The target is a bacterial metal-dependent hydrolase, and the binder is a 94-residue minibinder.

Target sequence: MTINKLIKIQHNKRTYNIDLNEVIDLSIPYNFNGKQPNFYNVKKGTLRPLKTDNIDWDVSMGASCNVSEISMNIHCSGTHTESVGHLLKKSGDIGLLLTKPIMAANLITIDTINFCECSDKYHCDVNDYESVISVENFLLKYNKYCDNKTDVLIVRTKPNHENKIFTNYTKSPAPFFTNDTISMIYELKIKHLIVDIPSIDRSSDNGILGNHRMFWGNGFSPHTKINPKSKKTITELAYIPNSVKDGFYFVNIQIPHFVSDAAPSRPLLFKSFEV

Starting binder, the first parent sequence: GLDLTRSERRAIADFAPLVAPFFRDDSGAGDDVSIRQLEFESGGRTIFVNPLPRDRSDPNDFDLIIRIEPRDSDSDSDSDADVEVERQRVSVRN

Structure prediction before any mutation:
């Protein structure tokens, strides 16, 4: 018999109930050997049976059990969470940053526009018709849906086709944030940013990673001092189905404990009801 | 002690590690989240579990207050259902 659990949680002096059995998974399934999203045209993630002298460890080939080996790119081919170690000589340990199992989150959905249609800035050249998340479009949705401040902000971009779960962004460039938008996110004191795009920066930005540097270090320059003790995270290549409405939620960002700057992740969203 | 089934004991035990991180002062941007209660129905009863911090400075060491109430407490005939209560001492290891 499945026990239906209801957790009462307080956030900013307001009380909510959540049902742990009603979960929305924001991860893209990592389809080894199959269709995968791709950023920077990296080698596809693969899975194969372990081979010993006499045995391929694959039940379909007669082994007593399956034993798999995988090869994967953490950053470019699936839902992943990254730490400040992404920018540092010492990569750190992402497993130490997600110490709370439940965090408050706001979800907003933002229409992208062509770069030429806004007055926003970016730290390298951007072509007129590249798609961006402008500060104006961000604030329109943030002000409408996010009156209750949260450490976690989840951004879904429009258009939101299901093919995001396997798009090759080398061939079909993704939208990215303008500098103005990331500056606003920094000022709003967001600690955990979850996005449905492969990177918050443009795929080519002269290697600056200016939006990443702004998020972790309050500046767009390669010379920006980055706090190696920052507990902020960025989750990229999430997928938020169209049935999930904008508003307030609780979230758990599950990761394996890889001693690395980043790990594949499974953000789990919980619906909530204020009491 | 309370007469809890194996699955009920498991649900209560799984709640403890969920709570322990919220006794630590590691929150950042003023986002105060605290877990106040687990509630579930089992065997025609409603079980409530409330964490209670101890006097010690160890956030991994706390009590769970377990209360059991009959689920049909809102019947028209209004009955005073006895509430069963137990305190369990918990130590969550990292």
């Amino acid at each position: 018999m499945t026990i239906n659990k209801l957790i009462k949680i307080q956030h900013n002096k307001r009380t909510y109930n959540i049902d742990l059995n009603e979960v929305i998974d924001l991860s893209i399934p990592y389809n080894f050997n199959g269709k995968q999203p791709n950023f920077y045209n990296v080698k596809k993630g693969t899975l194969r049976p372990l081979k010993t002298d006499n045995i391929d460890w694959d039940v379909s080939m007669g082994a007593s059990c399956n034993v798999s080996e995988i090869s994967m790119n953490i950053h470019c081919s699936g839902t992943h969470t990254e730490s400040v170690g992404h920018l540092l000589k010492k990569s750190g340990d992402i497993g130490l940053l997600l110490t709370k199992p439940i965090m408050a989150a706001n979800l907003i959905t933002i229409d992208t526009i062509n770069f030429c249609e806004c007055s926003d800035k970016y730290h390298c050249d951007v072509n007129d018709y590249e798609s961006v998340i402008s500060v104006e479009n961000f604030l329109l949705k943030y002000n409408k849906y996010c009156d209750n401040k949260t450490d976690v902000l989840i951004v879904r971009t429009k258009p939101n086709h299901e093919n995001k779960i396997f798009t090759n962004y080398t061939k079909s460039p993704a939208p990215f944030f303008t500098n103005d938008t990331i500056s606003m996110i920094y000022e709003l004191k967001i600690k955990h940013l979850i996005v449905d795009i492969p990177s918050i920066d443009r795929s080519s930005d002269n290697g600056i990673l200016g939006n990443h540097r702004m998020f972790w270090g309050n500046g767009f320059s390669p010379h920006t001092k980055i706090n190696p003790k920052s507990k902020k995270t960025i989750t990229e290549l999430a997928y938020i189905p169209n049935s999930v409405k904008d508003g307030f939620y609780f979230v758990n960002i599950q990761i394996p404990h890889f001693v690395s700057d980043a790990a594949p992740s499974r953000p789990l969203l919980f619906k909530s009801f204020e009491v | 002690g309370l007469d809890l089934t194996r699955s009920e004991r498991r649900a209560i035990a799984d709640f403890a590690p969920l709570v322990a991180p919220f006794f630590r002062d590691d929150s950042g941007a003023g986002d105060d989240v605290s877990i106040r209660q687990l509630e579930f129905e089992s065997g025609g009863r409603t079980i409530f579990v409330n964490p209670l911090p101890r006097d010690r400075s160890d956030p991994n060491d706390f009590d769970l207050i377990i209360r059991i109430e009959p689920r049909d407490s809102d019947s028209d005939s209004d009955s005073d259902a006895d509430v069963e209560v137990e305190r369990q001492r918990v130590s969550v290891r990292n």

Every structure and binding effect described here was computed, not measured, and would need experiments to confirm it.

## Mutant 1: P21→L + D26→I + R36→Q + F40→Y

So, the P21→L + D26→I + R36→Q + F40→Y mutant versus the parent sequence: it was predicted to bind much more weakly. In the parent, P21 on helix 1 packed against the target's K100 and P101, while F40 on strand 1 packed against I3 and K5. R36, also on strand 1, lay along K8 and Q10 and hydrogen-bonded to Q10. The mutant could not be placed reliably on the target, so its new contacts are unknown and no single substitution can be blamed. The parent was kept.

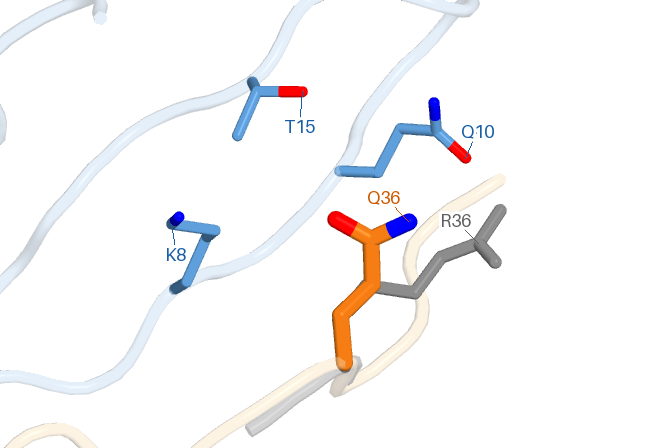
Close-up of R36→Q near the target's K8, Q10 and T15, with the old side chain gray, the new one orange and the target's residues blue. Dashes in these pictures mark polar contacts in a single prediction; the text follows the consensus of the predictions, so the two can differ.

## Mutant 2: D26→N + L38→V + E39→K + E41→R

Now, when it comes to D26→N + L38→V + E39→K + E41→R, predicted binding to the target got worse. L38 on strand 1 had packed against the target's K5 and I7. Its neighbor E39 paired with L6 through the backbone and also packed on it. D26 and E41 made only marginal contacts. Valine is smaller than leucine, so some packing at 38 may have been lost, but the model gave no dependable pose to check this. The parent stayed in place.

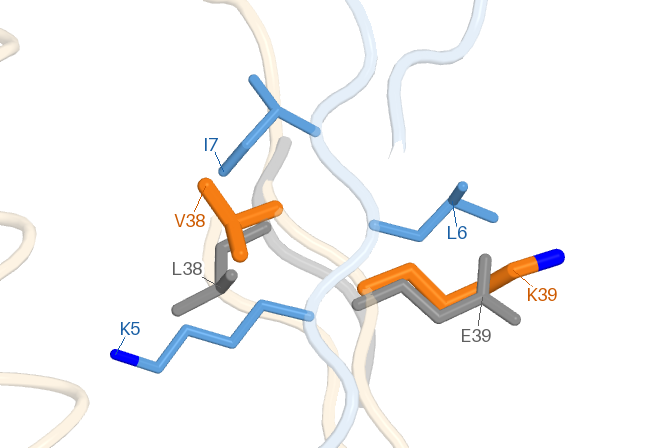
Close-up of E39→K and L38→V, with the mutant laid onto the earlier design's pose near the target's K5, L6 and I7.

## Mutant 3: A11→F + S34→D + E39→L

When A11→F + S34→D + E39→L was introduced into the parent sequence, binding to the target was predicted to weaken. S34 and E39 both sat on strand 1, pairing through their backbones with the target's Q10 and L6. A11, on helix 1, only grazed I3 and K5. Phenylalanine is far bulkier than alanine and may have crowded that spot, though without a trustworthy pose this remains a guess. The parent was again retained.

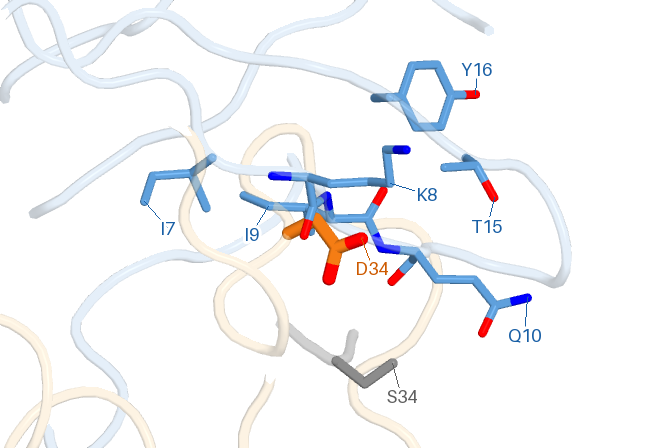
Close-up of S34→D, with the mutant laid onto the earlier design's pose near the target's I7, K8, I9, Q10, T15 and Y16.

## Mutant 4: S7→G + F15→L + L18→V + D32→Y

Here's my read on S7→G + F15→L + L18→V + D32→Y: probably a large loss in affinity, as modelled. On helix 1, F15 had packed against the target's I7, and L18 against P101 and I102. S7 lay at the edge of the contact, and D32, in the loop before strand 1, paired with N12 through its backbone. Two of the substitutions shortened greasy side chains, which may have cost packing. The mutant's placement was too uncertain to separate the four effects, and the parent carried on.

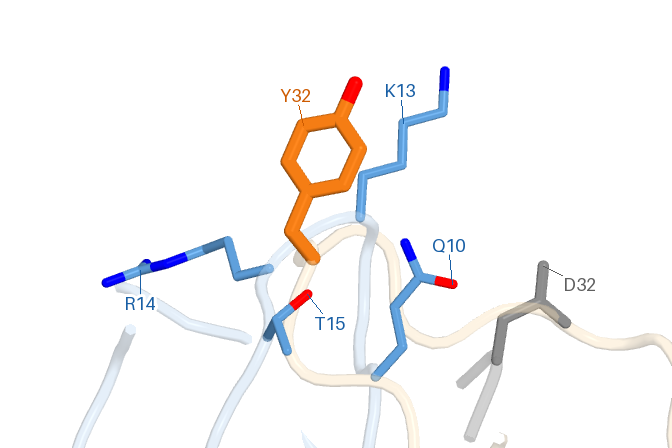
Close-up of D32→Y, with the mutant laid onto the earlier design's pose near the target's Q10, K13, R14 and T15.

## Mutant 5: S34→T

The S34→T substitution was predicted to be neutral with respect to affinity for the target. Position 34 on strand 1 kept its backbone-to-backbone hydrogen bond with the target's Q10. Serine and threonine are both small and carry a hydroxyl, so this was a mild change, which probably explains the result. With nothing gained, the parent kept its serine.

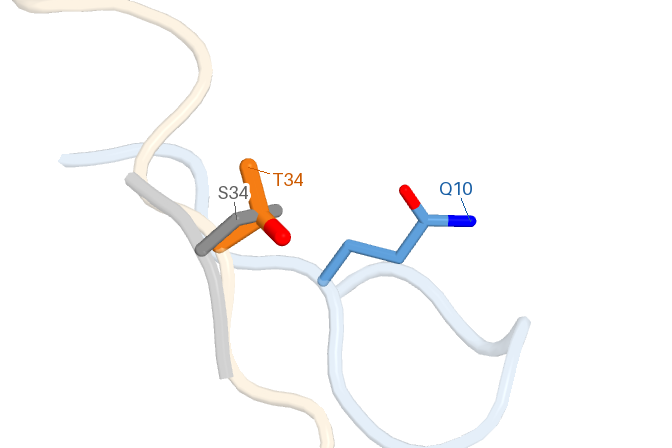
Close-up of S34→T beside the target's Q10.

## Mutant 6: V33→I

So, the V33→I mutant versus the parent sequence: it was predicted to bind tighter. V33, at the start of strand 1, had packed against the target's H11. I33 kept that contact and added M103. Isoleucine is slightly larger than valine and just as nonpolar, so the extra reach probably helped. Nearby, the backbones of D31 and D32 gained hydrogen bonds to D151 and N12, and I35 now packed on I9. As the only substitution, V33→I earned the credit, and this mutant became the new parent.

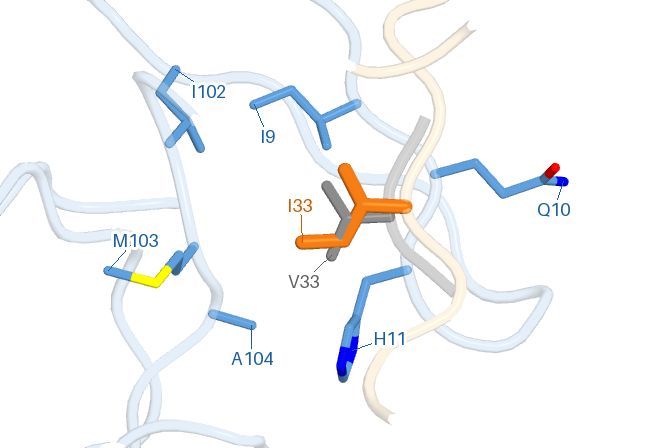
Close-up of V33→I near the target's I9, Q10, H11, I102, M103 and A104.

## Mutant 7: D25→L

Now, when it comes to D25→L, predicted binding to the target got much worse. Neither the aspartate nor the leucine held a steady contact with the target from this loop. The losses appeared nearby: D31 no longer packed on T150, and the backbones of D31 and D32 gave up their hydrogen bonds to D151 and N12. Swapping a charged side chain for a greasy one may have disturbed the loop, but the contacts at position 25 itself don't explain the drop. The parent still had D25.

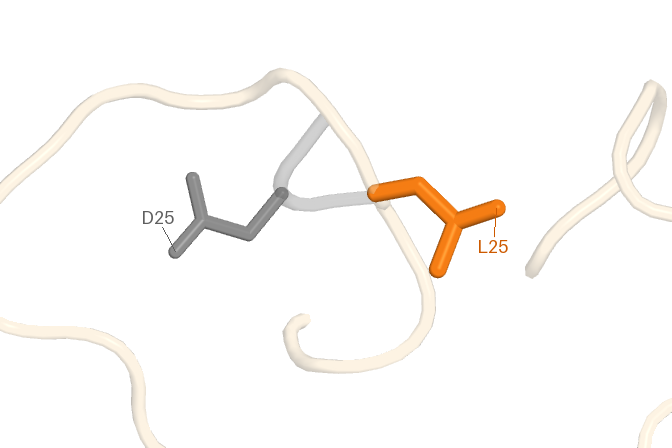
Close-up of D25→L, with the old binder laid onto the new pose and no target residue close enough to be drawn.

## Mutant 8: L2→I

When L2→I was introduced into the parent sequence, binding to the target was predicted to stay essentially unchanged. Residue 2 lay in a loop without steady target contact before or after. Leucine and isoleucine are also equal in size and both nonpolar, so little difference would be expected. R36 did lose its side-chain hydrogen bond to the target's Q10, yet the prediction hardly moved. The parent was not replaced.

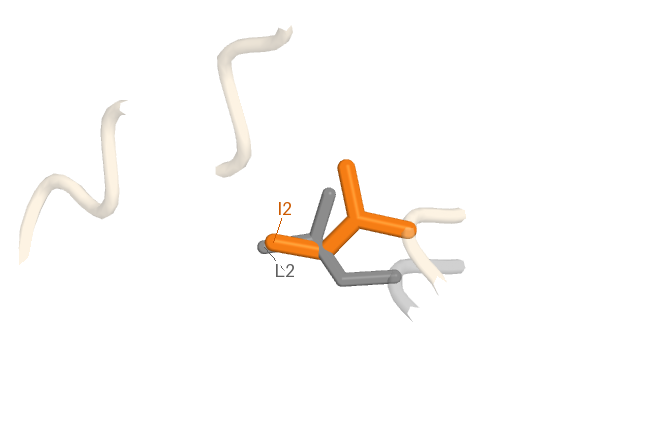
Close-up of L2→I, with no target residue close enough to be drawn.

## Mutant 9: F22→L + D25→L + D32→R + I33→S

Here's my read on F22→L + D25→L + D32→R + I33→S: probably a loss in affinity, by the model's estimate. F22 on helix 1 had packed against the target's K100, P101 and I102, while I33 covered H11 and M103. D32 had bonded to N12 through its backbone. All of those contacts vanished as the binder settled into a different pose. Serine is small and polar, a poor replacement for isoleucine in a greasy contact, but the shared shift hides each substitution's own effect. The parent remained.

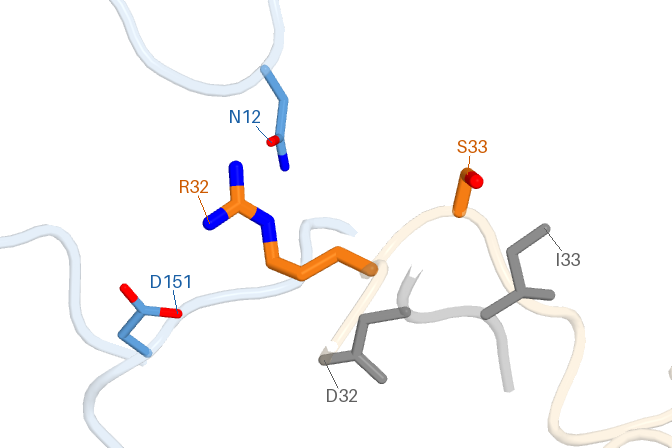
Close-up of I33→S and D32→R, with the old binder laid onto the new pose near the target's N12 and D151.

## Mutant 10: F22→Y + S34→T + Q37→E + R93→P

The F22→Y + S34→T + Q37→E + R93→P substitutions together were predicted to enhance affinity for the target. Y22 still packed on the target's K100 and P101, and its side chain now hydrogen-bonded to the backbone of I102. On strand 1, E37 kept its backbone pairing with K8 and added a salt bridge, a natural match of opposite charges. T34 kept its pairing with Q10, and residue 93 touched nothing before or after. The new contacts at 22 and 37 are plausible contributors, but the gain belongs to the set. All four substitutions passed into the new parent.

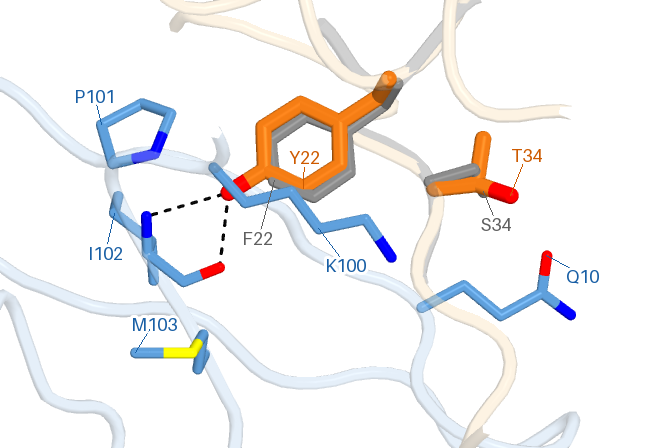
Close-up of F22→Y and S34→T near the target's Q10, K100, P101, I102 and M103.

## Mutant 11: A11→L + L18→Q + E39→R

So, the A11→L + L18→Q + E39→R mutant versus the parent sequence: it was predicted to bind much more weakly. L18 had packed on the target's P101 and I102, but Q18 held no steady contact. R39 left L6 and formed a salt bridge with D147 in a changed pose. Polar glutamine suits a greasy patch poorly, which may be part of the story, and the new salt bridge evidently did not compensate. The parent was unchanged.

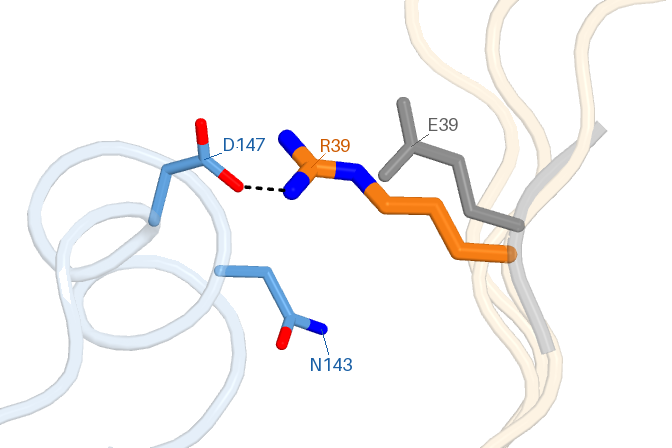
Close-up of E39→R, with the old binder laid onto the new pose near the target's N143 and D147.

## Mutant 12: A11→Q + G30→F + F40→Y

Now, when it comes to A11→Q + G30→F + F40→Y, predicted binding to the target got much worse. A11 had brushed the target's K5, and G30, in the loop, had brushed D151 and K191. F40 packed on I3 and K5. Phenylalanine is much larger than glycine, so a clash in the loop is possible, but no reliable pose was available to show it. The parent held its place.

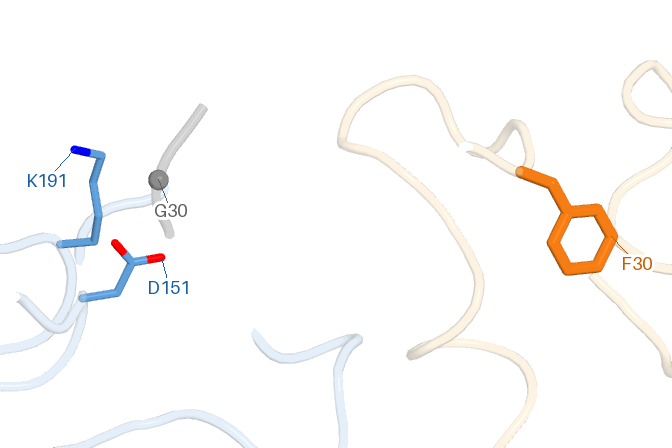
Close-up of G30→F, with the mutant laid onto the earlier design's pose near the target's D151 and K191.

## Mutant 13: P21→G + D31→V + D32→E

When P21→G + D31→V + D32→E was introduced into the parent sequence, binding to the target was predicted to weaken greatly. D31 had been a busy loop residue: its side chain hydrogen-bonded to the target's H11 and to the backbone of D151, despite the like charge of D151 close by. Valine cannot make such side-chain hydrogen bonds, a likely cost. P21 had also packed on P101, and the mutant's pose was too unsure to divide the blame. The parent was kept.

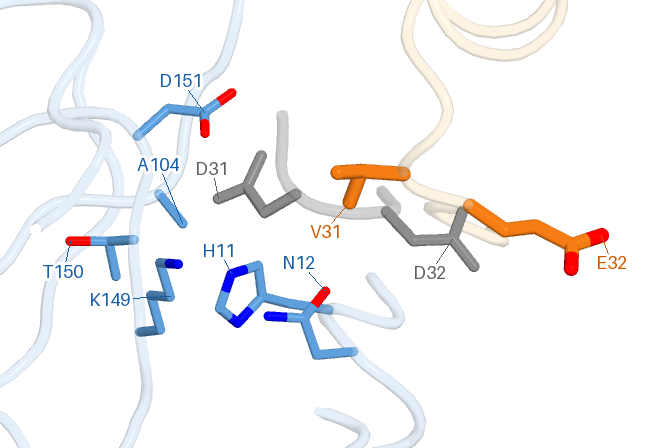
Close-up of D31→V and D32→E, with the mutant laid onto the earlier design's pose near the target's H11, N12, A104, K149, T150 and D151.

## Mutant 14: T34→D + L38→M + E41→Q + S42→R

Here's my read on T34→D + L38→M + E41→Q + S42→R: probably a large loss in affinity, on the computed evidence. D34 kept the backbone pairing with the target's Q10, but M38 packed only on I7, where L38 had also covered K5. D31 lost its packing on H11 and its side-chain bond to the backbone of D151. P21 and I33 gained contacts with T99 and A104, so the contacts only partly explain so large a drop. The parent went forward unaltered.

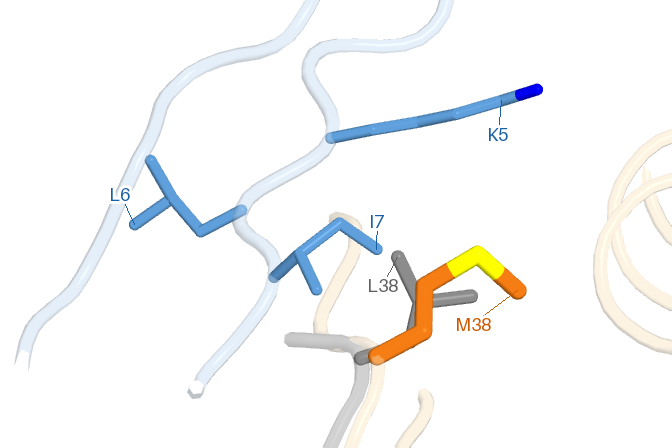
Close-up of L38→M near the target's K5, L6 and I7.

## Mutant 15: L18→Y

The L18→Y substitution was predicted to reduce affinity for the target greatly. L18 had packed on the target's P101 and I102; Y18 kept only P101. F15 lost I7, P21 traded P101 for T99, and D25 lost K100, while I33 picked up I9 and F250. Tyrosine is bulkier than leucine and probably fitted less well on this part of helix 1. Because it was tested alone, the loss is its own. The parent retained L18.

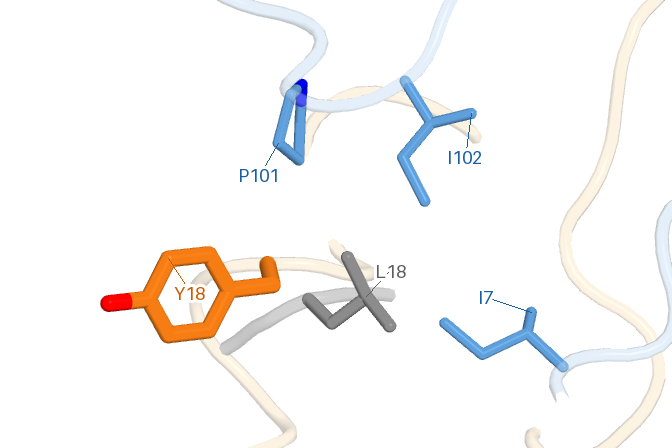
Close-up of L18→Y near the target's I7, P101 and I102.

## Mutant 16: P21→I + R36→L + E39→R

So, the P21→I + R36→L + E39→R mutant versus the parent sequence: it was predicted to bind tighter. I21 still packed on the target's P101. L36 kept its backbone pairing with K8 and its packing on K8 and Q10, giving up only the side-chain hydrogen bond to Q10. R39 held on to L6 both ways, and Y22 regained packing on I102. Removing R36's positive charge from beside K8 may have helped, but the three substitutions were not separated. Together they formed the new parent.

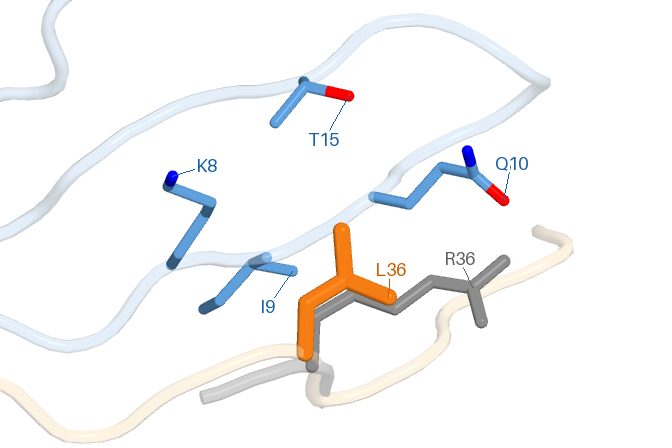
Close-up of R36→L near the target's K8, I9, Q10 and T15.

## The best design

This last mutant was the best overall, predicted to bind far better than the starting binder. It carries P21→I, F22→Y, V33→I, S34→T, R36→L, Q37→E, E39→R and R93→P.

Final binder: GLDLTRSERRAIADFAPLVAIYFRDDSGAGDDITILELRFESGGRTIFVNPLPRDRSDPNDFDLIIRIEPRDSDSDSDSDADVEVERQRVSVPN

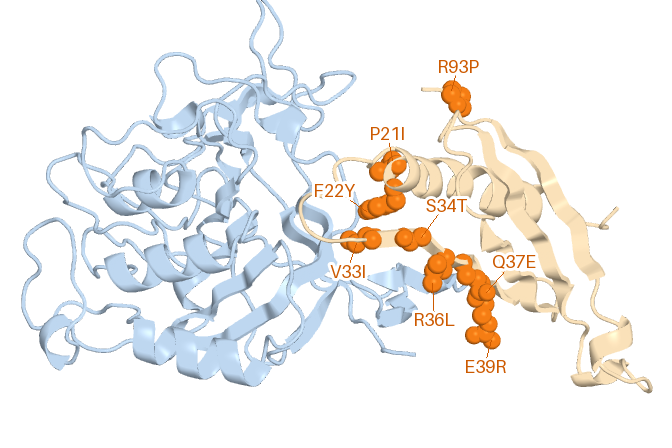
The whole final complex, with the target pale blue, the binder pale orange and the side chains that differ from the start shown as orange spheres.

## What this target wants from a binder

The predictions favor a strand that pairs by backbone with the target's L6, K8 and Q10, backed by a helix resting on K100, P101 and I102.

On the strand, position 33 wants a nonpolar side chain, and isoleucine over valine is the clearest gain. Position 34 accepts serine or threonine; aspartate appeared only in losing sets. Glutamate at 37 suits K8, and leucine at 36 is compatible with good binding, though both arrived in groups. Position 39 depends on context: arginine appeared in both a losing and a winning set. Leucine at 38 and phenylalanine at 40 are best left alone, since their replacements appeared only in weaker mutants.

On the helix, keep leucine at 18; tyrosine there was harmful by itself. Tyrosine at 22 and isoleucine at 21 look favorable, but neither was tested alone.

In the loop, keep aspartate at 25, where leucine alone was costly and where the final model shows a salt bridge with K100. Keeping D31 and D32 is also prudent, given their bonds to H11, D151 and N12. Avoid assuming that a preserved backbone pairing, or one new salt bridge, guarantees a better binder: mutants with each were still predicted to lose.